The target was a PilT protein domain protein from Bacillota.

Target sequence: MKILIDTNIILDVLLNRRPFVEKSARLFELAEKEKLEAFITSNSVTDIVYILRKAYRMEEIRNYLLIMFGFIKILNVAANDVVSALKMDVKDFEDAIIMQCAKQNGMDIIVSRNKKDFAGSPVKCLTVDEWYNEYCSNY

Starting nanobody binder, numbered sequentially along the chain: QVQLVESGGGLVQPGGRLRLSCAASGFLVYMGIMQWYRQSPGTERELVAAIDMAGGRTDYGDSVKGRFTISRDNAKTTVYLEMNSLKPEDTATYYCSADTSTGTYWGRGTQVTVSS

Backbone model:
């Protein structure tokens, strides 16, 4: 199963943000055990680094992210993906990028903290809670 | 479930050397300050060494400074304790500990015995 995740799922785990961290950490565990394939978009990495610098030194961020990217894969965001996302009627541009990349890369689902902006997504979108309840008993 | 596993303990002669390993079960257990503690019968557990997540900052107990070295291998999610010039007073059960954002984890310990 190929799962594209948003920035908040990564940050919930790395910053221990309750109540979200508990179920998001399970996603990390399953990805690390190769029970699923987890992905983020490349533009998400710059946002993650920017936010993590408020809590960690850059040396720590580098070490954590390089280990994490051993089991969470990064998708390219191509020029055509940006143009296509700009044409979508979606309030949040980052969500439009996620929808576009999920479609172009054959993702099975999108997992996000808030699915309001994913209405009409070509790829099924679940909250972390919905993903946990629907799929975690299968592992 | 066991989240930290120590290995590499054993019987060694005075002046000898050993390398202890601590394997973390995964990223979330490994993400933090990694530490070695030791305890002899009838004593309190004492800090031996600590290493921060970046690996650039280490700390040592006074009795082991200059003889022991802590290091980490992020690719293997493993922490090491290189023990040189071992003395009978280093005889103890050695415990690995991880102080992380998700909690504090302890291993079950590995026995080191320094005896002729």
């Amino acid at each position: 199963m190929k799962i594209l995740i948003d920035t908040n799922i990564i940050l919930d785990v790395l910053l221990n943000r309750r109540p979200f961290v508990e179920k998001s950490a399970r996603l990390f565990e399953l990805a690390e055990k190769e029970k699923l394939e987890a992905f983020i978009t490349s533009n998400s990495v710059t946002d993650i680094v920017y936010i993590l610098r408020k809590a960690y030194r850059m040396e720590e961020i580098r070490n954590y992210l390089l280990i994490m990217f051993g089991f969470i894969k990064i998708l390219n965001v191509a020029a055509n993906d940006v143009v296509s996302a700009l044409k979508m009627d979606v309030k949040d541009f980052e969500d439009a990028i996620i929808m576009q990349c999920a479609k172009q890369n054959g993702m099975d689902i999108i997992v996000s903290r808030n699915k309001k902006d994913f209405a009409g997504s070509p790829v099924k979108c679940l909250t972390v809670d919905e993903w946990y309840n629907e799929y975690c008993s299968n592992y | 479930q066991v989240q930290l596993v120590e290995s590499g303990g054993g019987l060694v002669q005075p002046g000898g050397r050993l390398r202890l390993s601590c394997a973390a079960s995964g990223f979330l257990v490994y993400m933090g300050i990694m530490q070695w503690y030791r305890q002899s019968p009838g004593t309190e557990r004492e800090l031996v060494a600590a290493i921060d997540m970046a690996g650039g900052r280490t700390d040592y107990g006074d009795s082991v400074k200059g003889r022991f070295t802590i290091s980490r291998d992020n690719a293997k999610t493993t922490v090491y304790l290189e023990m040189n010039s071992l003395k009978p007073e280093d005889t103890a059960t050695y415990y690995c500990s991880a102080d992380t954002s998700t909690g504090t984890y302890w291993g079950r310990g590995t026995q080191v015995t320094v005896s002729s």

All structures and binding effects described here were computed, and none was measured.

Step 1 made G26H, G55I and S101R in the starting binder. Gly26 in CDR1 had grazed target Glu32, Gly55 in CDR2 had no stable partner, and Ser101 in CDR3 had rested against target Asn16. The predicted outcome was a less stable complex, so the starting design remained the running best. No reliable pose emerged to explain the loss.

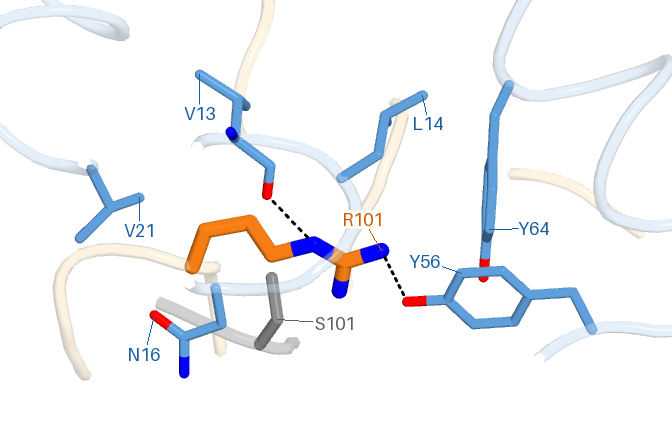
S101R near target Val13, Leu14 and Asn16, with the old side chain gray, the new one orange and target residues blue. These views use one predicted model apiece and draw its polar contacts as dashes; the text goes by what most predictions agree on, which may be fewer bonds.

Step 2 tried F27Y, L28Q and M31F in CDR1. Binder Phe27 had sat among target Leu14, Phe28, Tyr64, Ile67, Met68 and Phe71, with a backbone hydrogen bond to Glu32. Binder Leu28 had met target Ala25 and Glu29, and binder Met31 had met target Leu14 and Tyr64. These edits were expected to lower affinity and were dropped. The variant could not be placed confidently; added polarity or bulk may have suited this largely hydrophobic patch poorly.

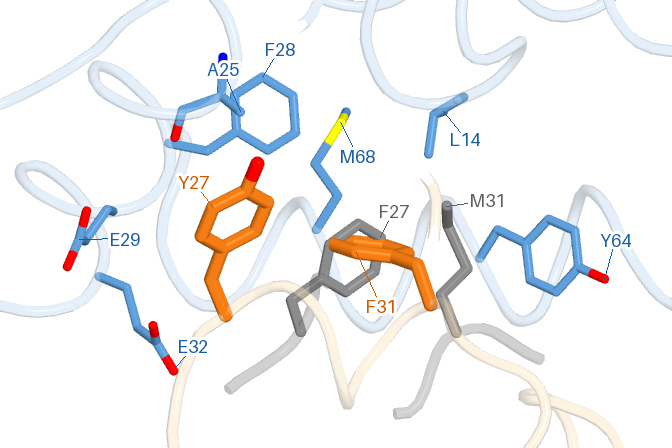
F27Y and M31F near target Leu14, Phe28, Tyr64 and Met68.

Step 3 combined G26H, Y30R and G55I. Binder Tyr30 had leaned on target Ile67, while the two glycines made little contact. Predicted affinity improved over the running best, and all three edits were carried forward. In a shifted pose, Arg30 kept the Ile67 contact and formed a salt bridge with target Glu32, while His26 reached target Glu29 and Ile55 reached target Glu59. Binder Phe27 traded target Leu14 and Ile67 for Glu29, and binder Met31 gained target Ile67 and Met68. Pairing opposite charges plausibly helped, though this step alone could not divide the credit.

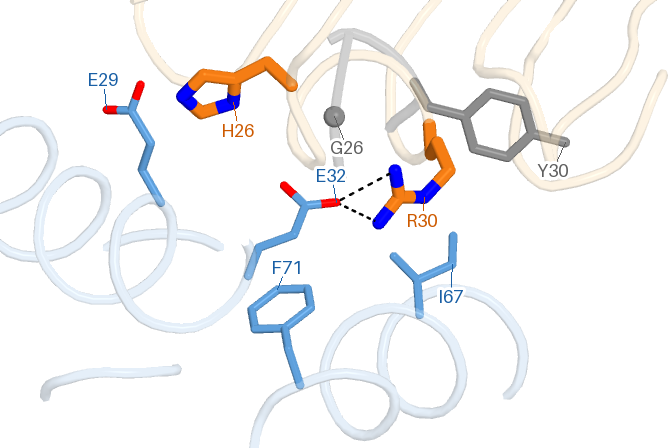
Y30R and G26H near target Glu29, Glu32 and Ile67.

Step 4 made F27Y, R30K and S101T. Binder Phe27 had lain against target Ala25, Phe28, Glu29, Met68 and Phe71, Arg30 had paired with target Glu32, and Ser101 had hydrogen-bonded to the target's Val13 backbone. Modelled binding went down, and the edits were discarded. Tyr27 bonded to the target's Ala25 backbone and Thr101 kept the Val13 bond, but neither Tyr27 nor Lys30 engaged Glu32, a possible reason for the decline.

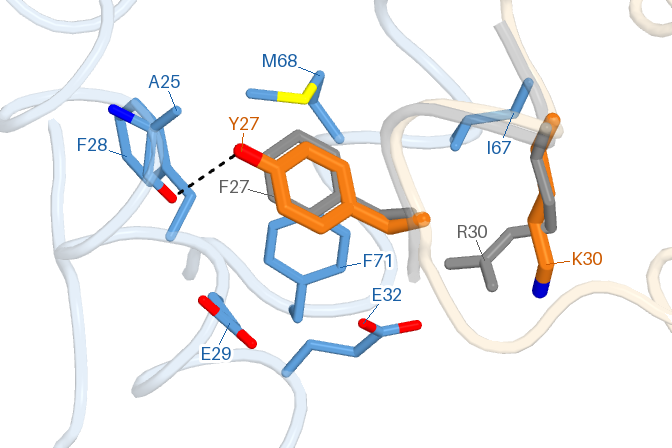
F27Y and R30K near target Ala25, Phe28 and Glu32.

Step 5 tried F27Y, R30N and M31I. Binder Phe27 and Arg30 had both held target Glu32, and Met31 had touched target Leu14, Tyr64, Ile67 and Met68. The computed outcome was a strongly destabilized complex, and nothing was kept. The pose was uncertain, though neutral asparagine could not have supplied the salt bridge.

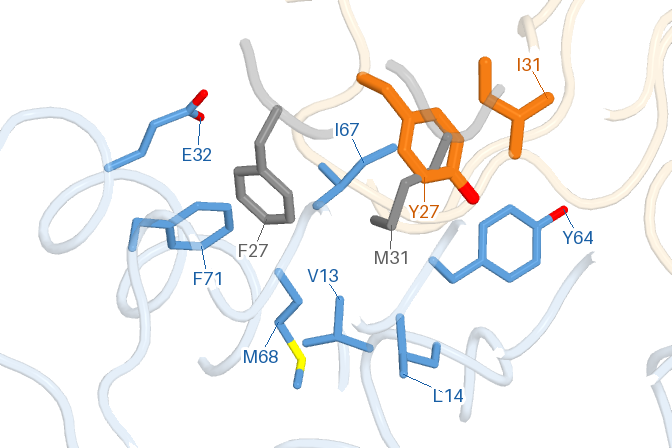
F27Y and M31I near target Tyr64, Ile67, Met68 and Phe71.

Step 6 introduced R30E, I55V and S101D, at positions that had contacted target Glu32, Glu59 and Val13, respectively. The edits were expected to lower affinity sharply and were dropped. No dependable pose was found. Glu30 may have been repelled by target Glu32, and Asp101 would have lacked serine's hydrogen-bond donor.

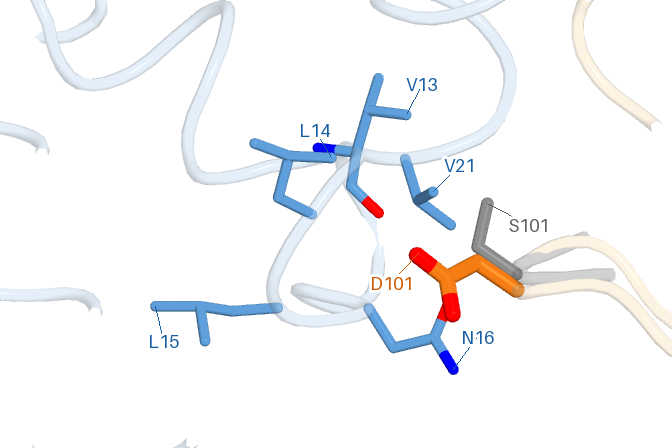
S101D laid onto the earlier design's pose, near target Val13, Leu14 and Asn16.

Step 7 made I55V alone, shortening a side chain that had touched target Glu59. Predicted affinity showed no clear departure from the running best, so Ile55 stayed. Val55 touched target Glu59 and Glu60, and binder Ser101 regained target Asn16. Isoleucine's extra carbon seemed to matter little.

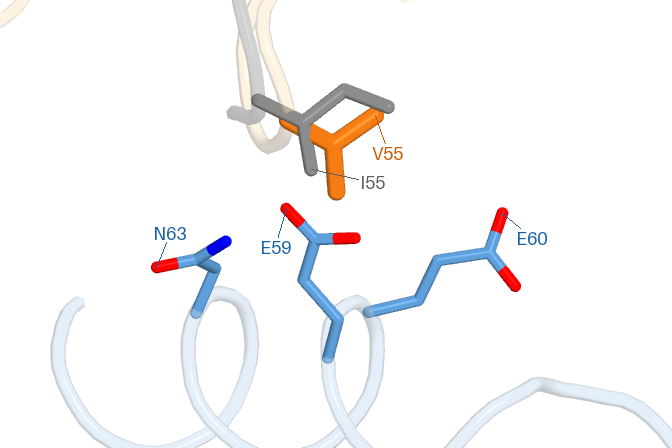
I55V near target Glu59, Glu60 and Asn63.

Step 8 combined L28N, R30Y and I55L. Binder Leu28 had only brushed target Val13 and Ala25, while Arg30 and Ile55 had met target Glu32 and Glu59. Predicted binding fell steeply, and the running best stood. The binder's placement was unresolved, but giving up the salt bridge was a likely contributor.

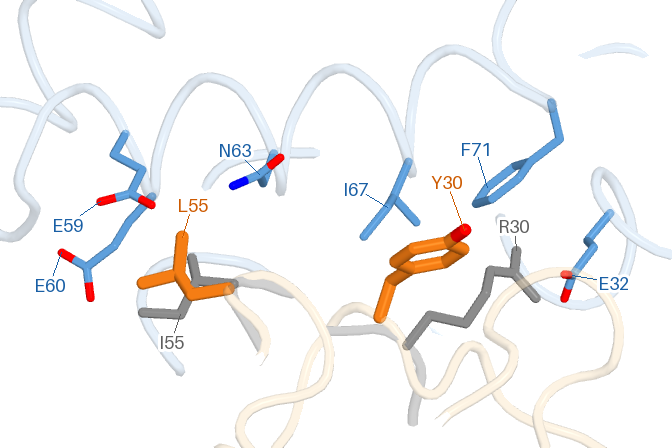
R30Y and I55L laid onto the earlier design's pose, near target Glu32, Glu59 and Ile67.

Step 9 made only F27S, replacing the ring that had nestled against target Phe28, Met68 and Phe71. The predicted outcome was a much less stable complex, so Phe27 was retained. No trustworthy pose remained. A small polar serine probably could not cover the hydrophobic surface that the ring had buried.

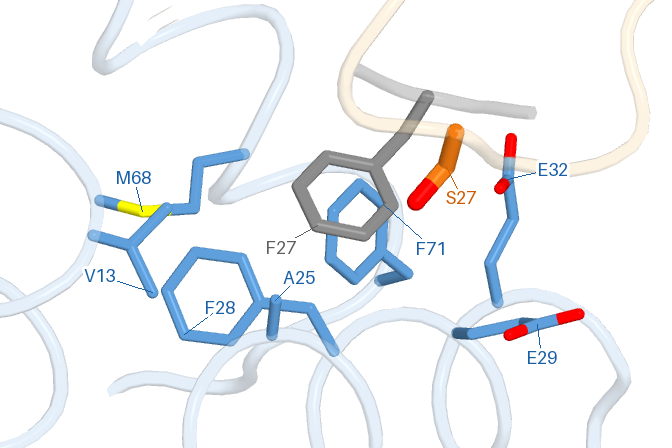
F27S near target Phe28, Met68 and Phe71.

Step 10 tried F27T, M31I and S101D. Binder Phe27 and Met31 had shared the patch around target Met68, and Ser101 had bonded to target Val13. The set was expected to reduce affinity greatly and was rejected. It had no reliable pose; judging from step 9, losing the ring may have been enough.

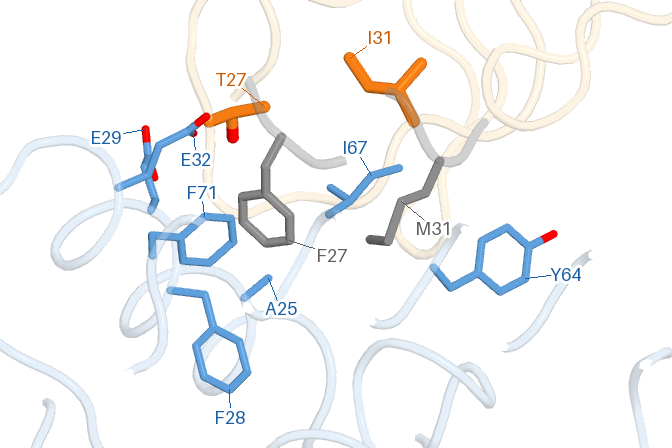
F27T and M31I laid onto the earlier design's pose, near target Phe28, Tyr64 and Phe71.

Step 11 made S101R alone, where serine had bonded to the target's Val13 backbone. Computed affinity improved over the running best, and the edit was kept. Arg101 lay against target Val13 and Leu14 and hydrogen-bonded to both their backbones and to target Tyr56, while its own backbone bonded to target Arg18. Arginine's reach and multiple donors probably suited this site. The design now differed from the step 1 variant only by Y30R, which suggested that Arg30 was needed for this combination to pay off.

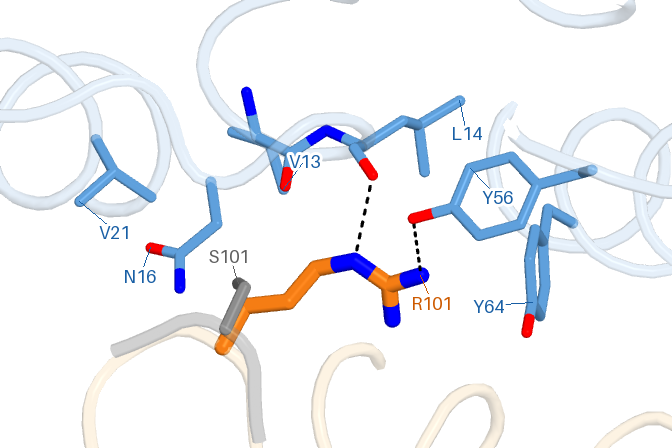
S101R near target Val13, Leu14 and Tyr56.

Step 12 made F27L. Binder Phe27 had contacted target Ala25, Phe28, Glu29, Glu32, Met68 and Phe71. Modelled binding dropped a long way, and phenylalanine stayed. The variant could not be positioned with confidence. Hydrophobicity alone appeared insufficient, perhaps because a flat ring fitted the target's aromatic residues better than a branched chain.

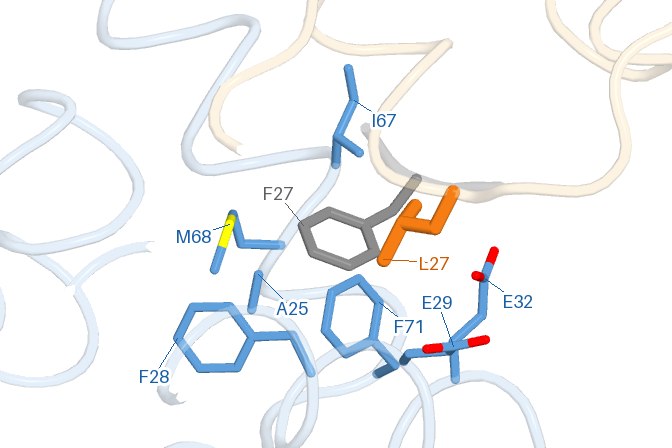
F27L near target Ala25, Phe28, Met68 and Phe71.

Step 13 combined L28Q, R30P and A54I. Binder Leu28 had made only glancing contact, Arg30 had paired with target Glu32, and Ala54 had touched target Tyr64 while its backbone bonded to target Asn63. The predicted outcome was severe destabilization, and the edits were dropped. No clear pose emerged. Proline removed the positive charge and may also have distorted CDR1.

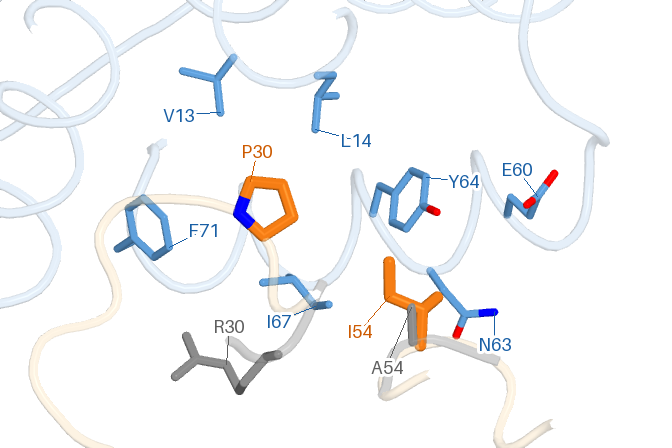
A54I and R30P laid onto the earlier design's pose, near target Asn63, Tyr64 and Ile67.

Step 14 tried M31L, A54L and I55G. Binder Met31 and Ala54 had both leaned on target Tyr64, and Ile55 on target Glu59 and Glu60. These edits were expected to lower affinity and were not kept. Leu31 missed target Met68, Leu54 touched target Asn63 without the backbone bond, and Gly55 had no lasting contact. Any of these losses could have contributed.

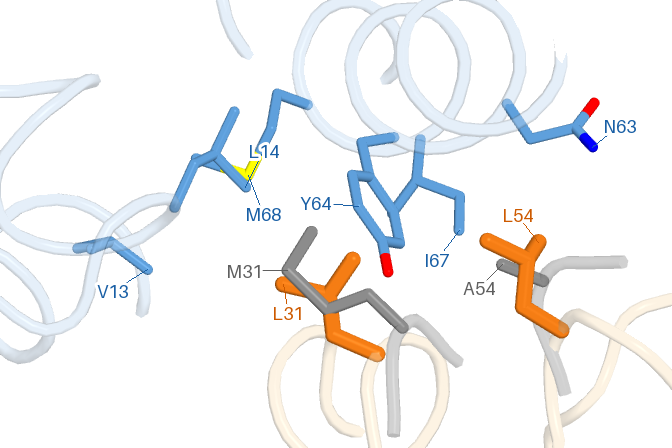
M31L and A54L near target Asn63, Tyr64 and Met68.

Step 15 made R101G, removing the side chain that had engaged target Val13, Leu14 and Tyr56. Predicted affinity declined steeply from the running best, so Arg101 stayed. Gly101 merely skimmed target Asn16 and Arg18, and binder Ala54 lost its bond to target Asn63. This pointed to the arginine as an anchor for CDR3.

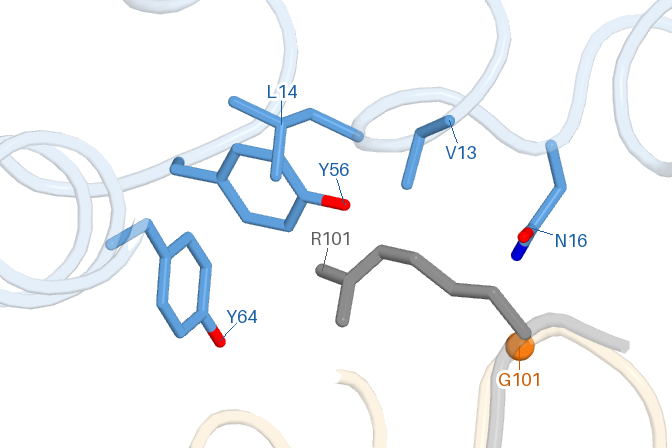
R101G near target Val13, Leu14 and Tyr56.

Step 16 introduced L28M, A54V and R101K. Binder Leu28 had grazed target Val13, Ala54 had met target Asn63 and Tyr64, and Arg101 had bonded to the target's Val13 and Leu14 backbones. Computed binding went down, leaving the running best in place. Met28 touched Val13 and Val54 touched Asn63 and Tyr64, but Lys101 kept only the bond to target Tyr56, and binder His26 lost a hydrogen bond to target Glu29. Lysine's lone amino group may have been unable to reproduce arginine's network, although that edit was not isolated.

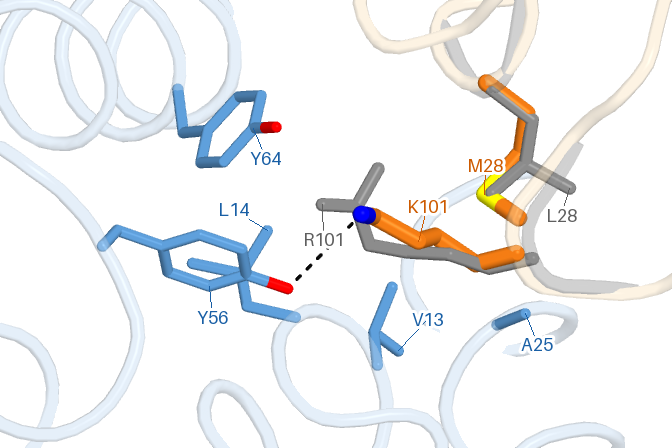
R101K and L28M near target Val13, Leu14 and Tyr56.

Step 17 made H26G, R30D and R101F. Binder His26 had bonded to target Glu29, Arg30 to target Glu32, and Arg101 to target Val13, Leu14 and Tyr56. The modelled outcome was a far less stable complex, and the edits were discarded. The pose was unreliable, plausibly because all three side chains had lost their hydrogen-bond donors.

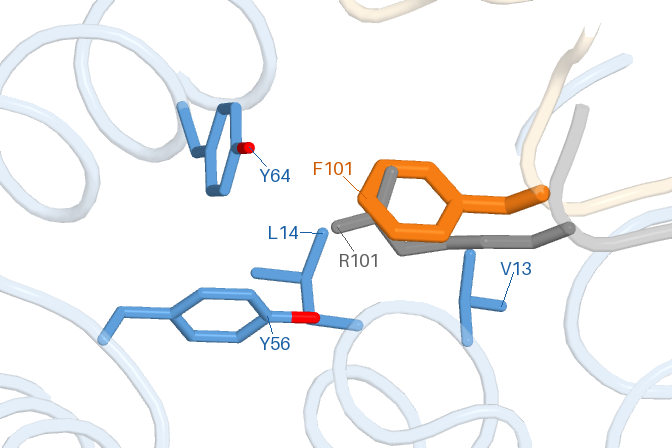
R101F near target Val13, Leu14, Tyr56 and Tyr64.

Step 18 combined M31I, I55Q and T102I. Binder Met31 had touched target Leu14, Tyr64, Ile67 and Met68, Ile55 had rested on target Glu59 and Glu60, and Thr102 had hardly reached target Val21 and Ala25. The edits were expected to raise affinity, and all were carried forward. Gln55 hydrogen-bonded to target Asn63 and the Glu60 backbone, Ile102 settled against target Val21 and Glu22, and binder Arg57 gained a salt bridge with target Glu60. Ile31 kept only Tyr64 and Ile67, binder Arg30 left target Ile67, and binder Ala54 lost its Asn63 bond. The new contacts probably outweighed these losses, but no single edit could be credited.

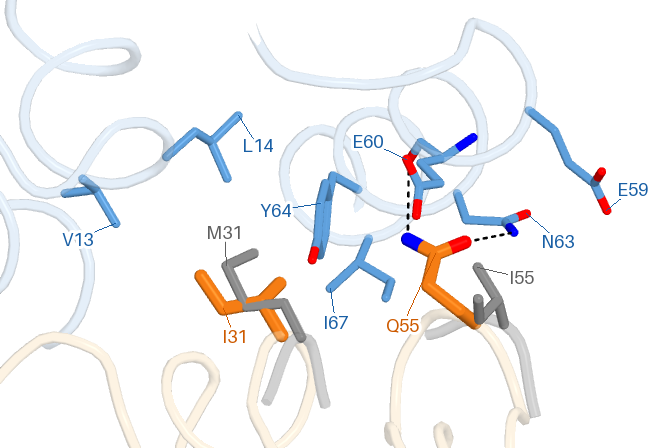
M31I and I55Q near target Glu60, Asn63, Tyr64 and Ile67.

The overall best design came from step 18. It carried G26H, Y30R, M31I, G55Q, S101R and T102I, had a confidently modelled interface, and was predicted to bind far better than the start.

Final sequence: QVQLVESGGGLVQPGGRLRLSCAASHFLVRIGIMQWYRQSPGTERELVAAIDMAQGRTDYGDSVKGRFTISRDNAKTTVYLEMNSLKPEDTATYYCSADTRIGTYWGRGTQVTVSS

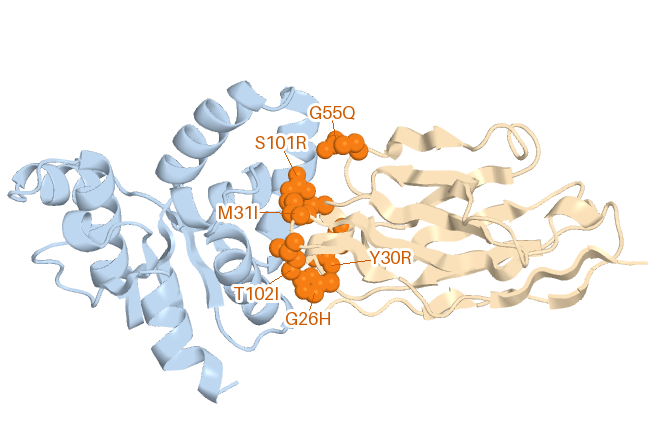
The whole final complex, with the target pale blue, the binder pale orange and side chains that differ from the start as orange spheres.

Against this target, the predictions favored three binder anchors: phenylalanine at 27 against target Phe28, Met68 and Phe71; arginine at 30 paired with target Glu32; and arginine at 101 bonded to target Tyr56 and the Val13 and Leu14 backbones. Supporting choices, adopted only in groups, were histidine at 26 by target Glu29, a hydrophobic residue at 31 on target Tyr64 and Ile67, glutamine at 55 by target Glu60 and Asn63, and isoleucine at 102 on target Val21. The predictions most clearly disfavored removing the ring at 27 or the side chain at 101. On the weaker evidence of combined edits, they also disfavored tyrosine at 27, polar residues at 28, anything larger than alanine at 54, and lysine or an acidic residue in place of either anchoring arginine.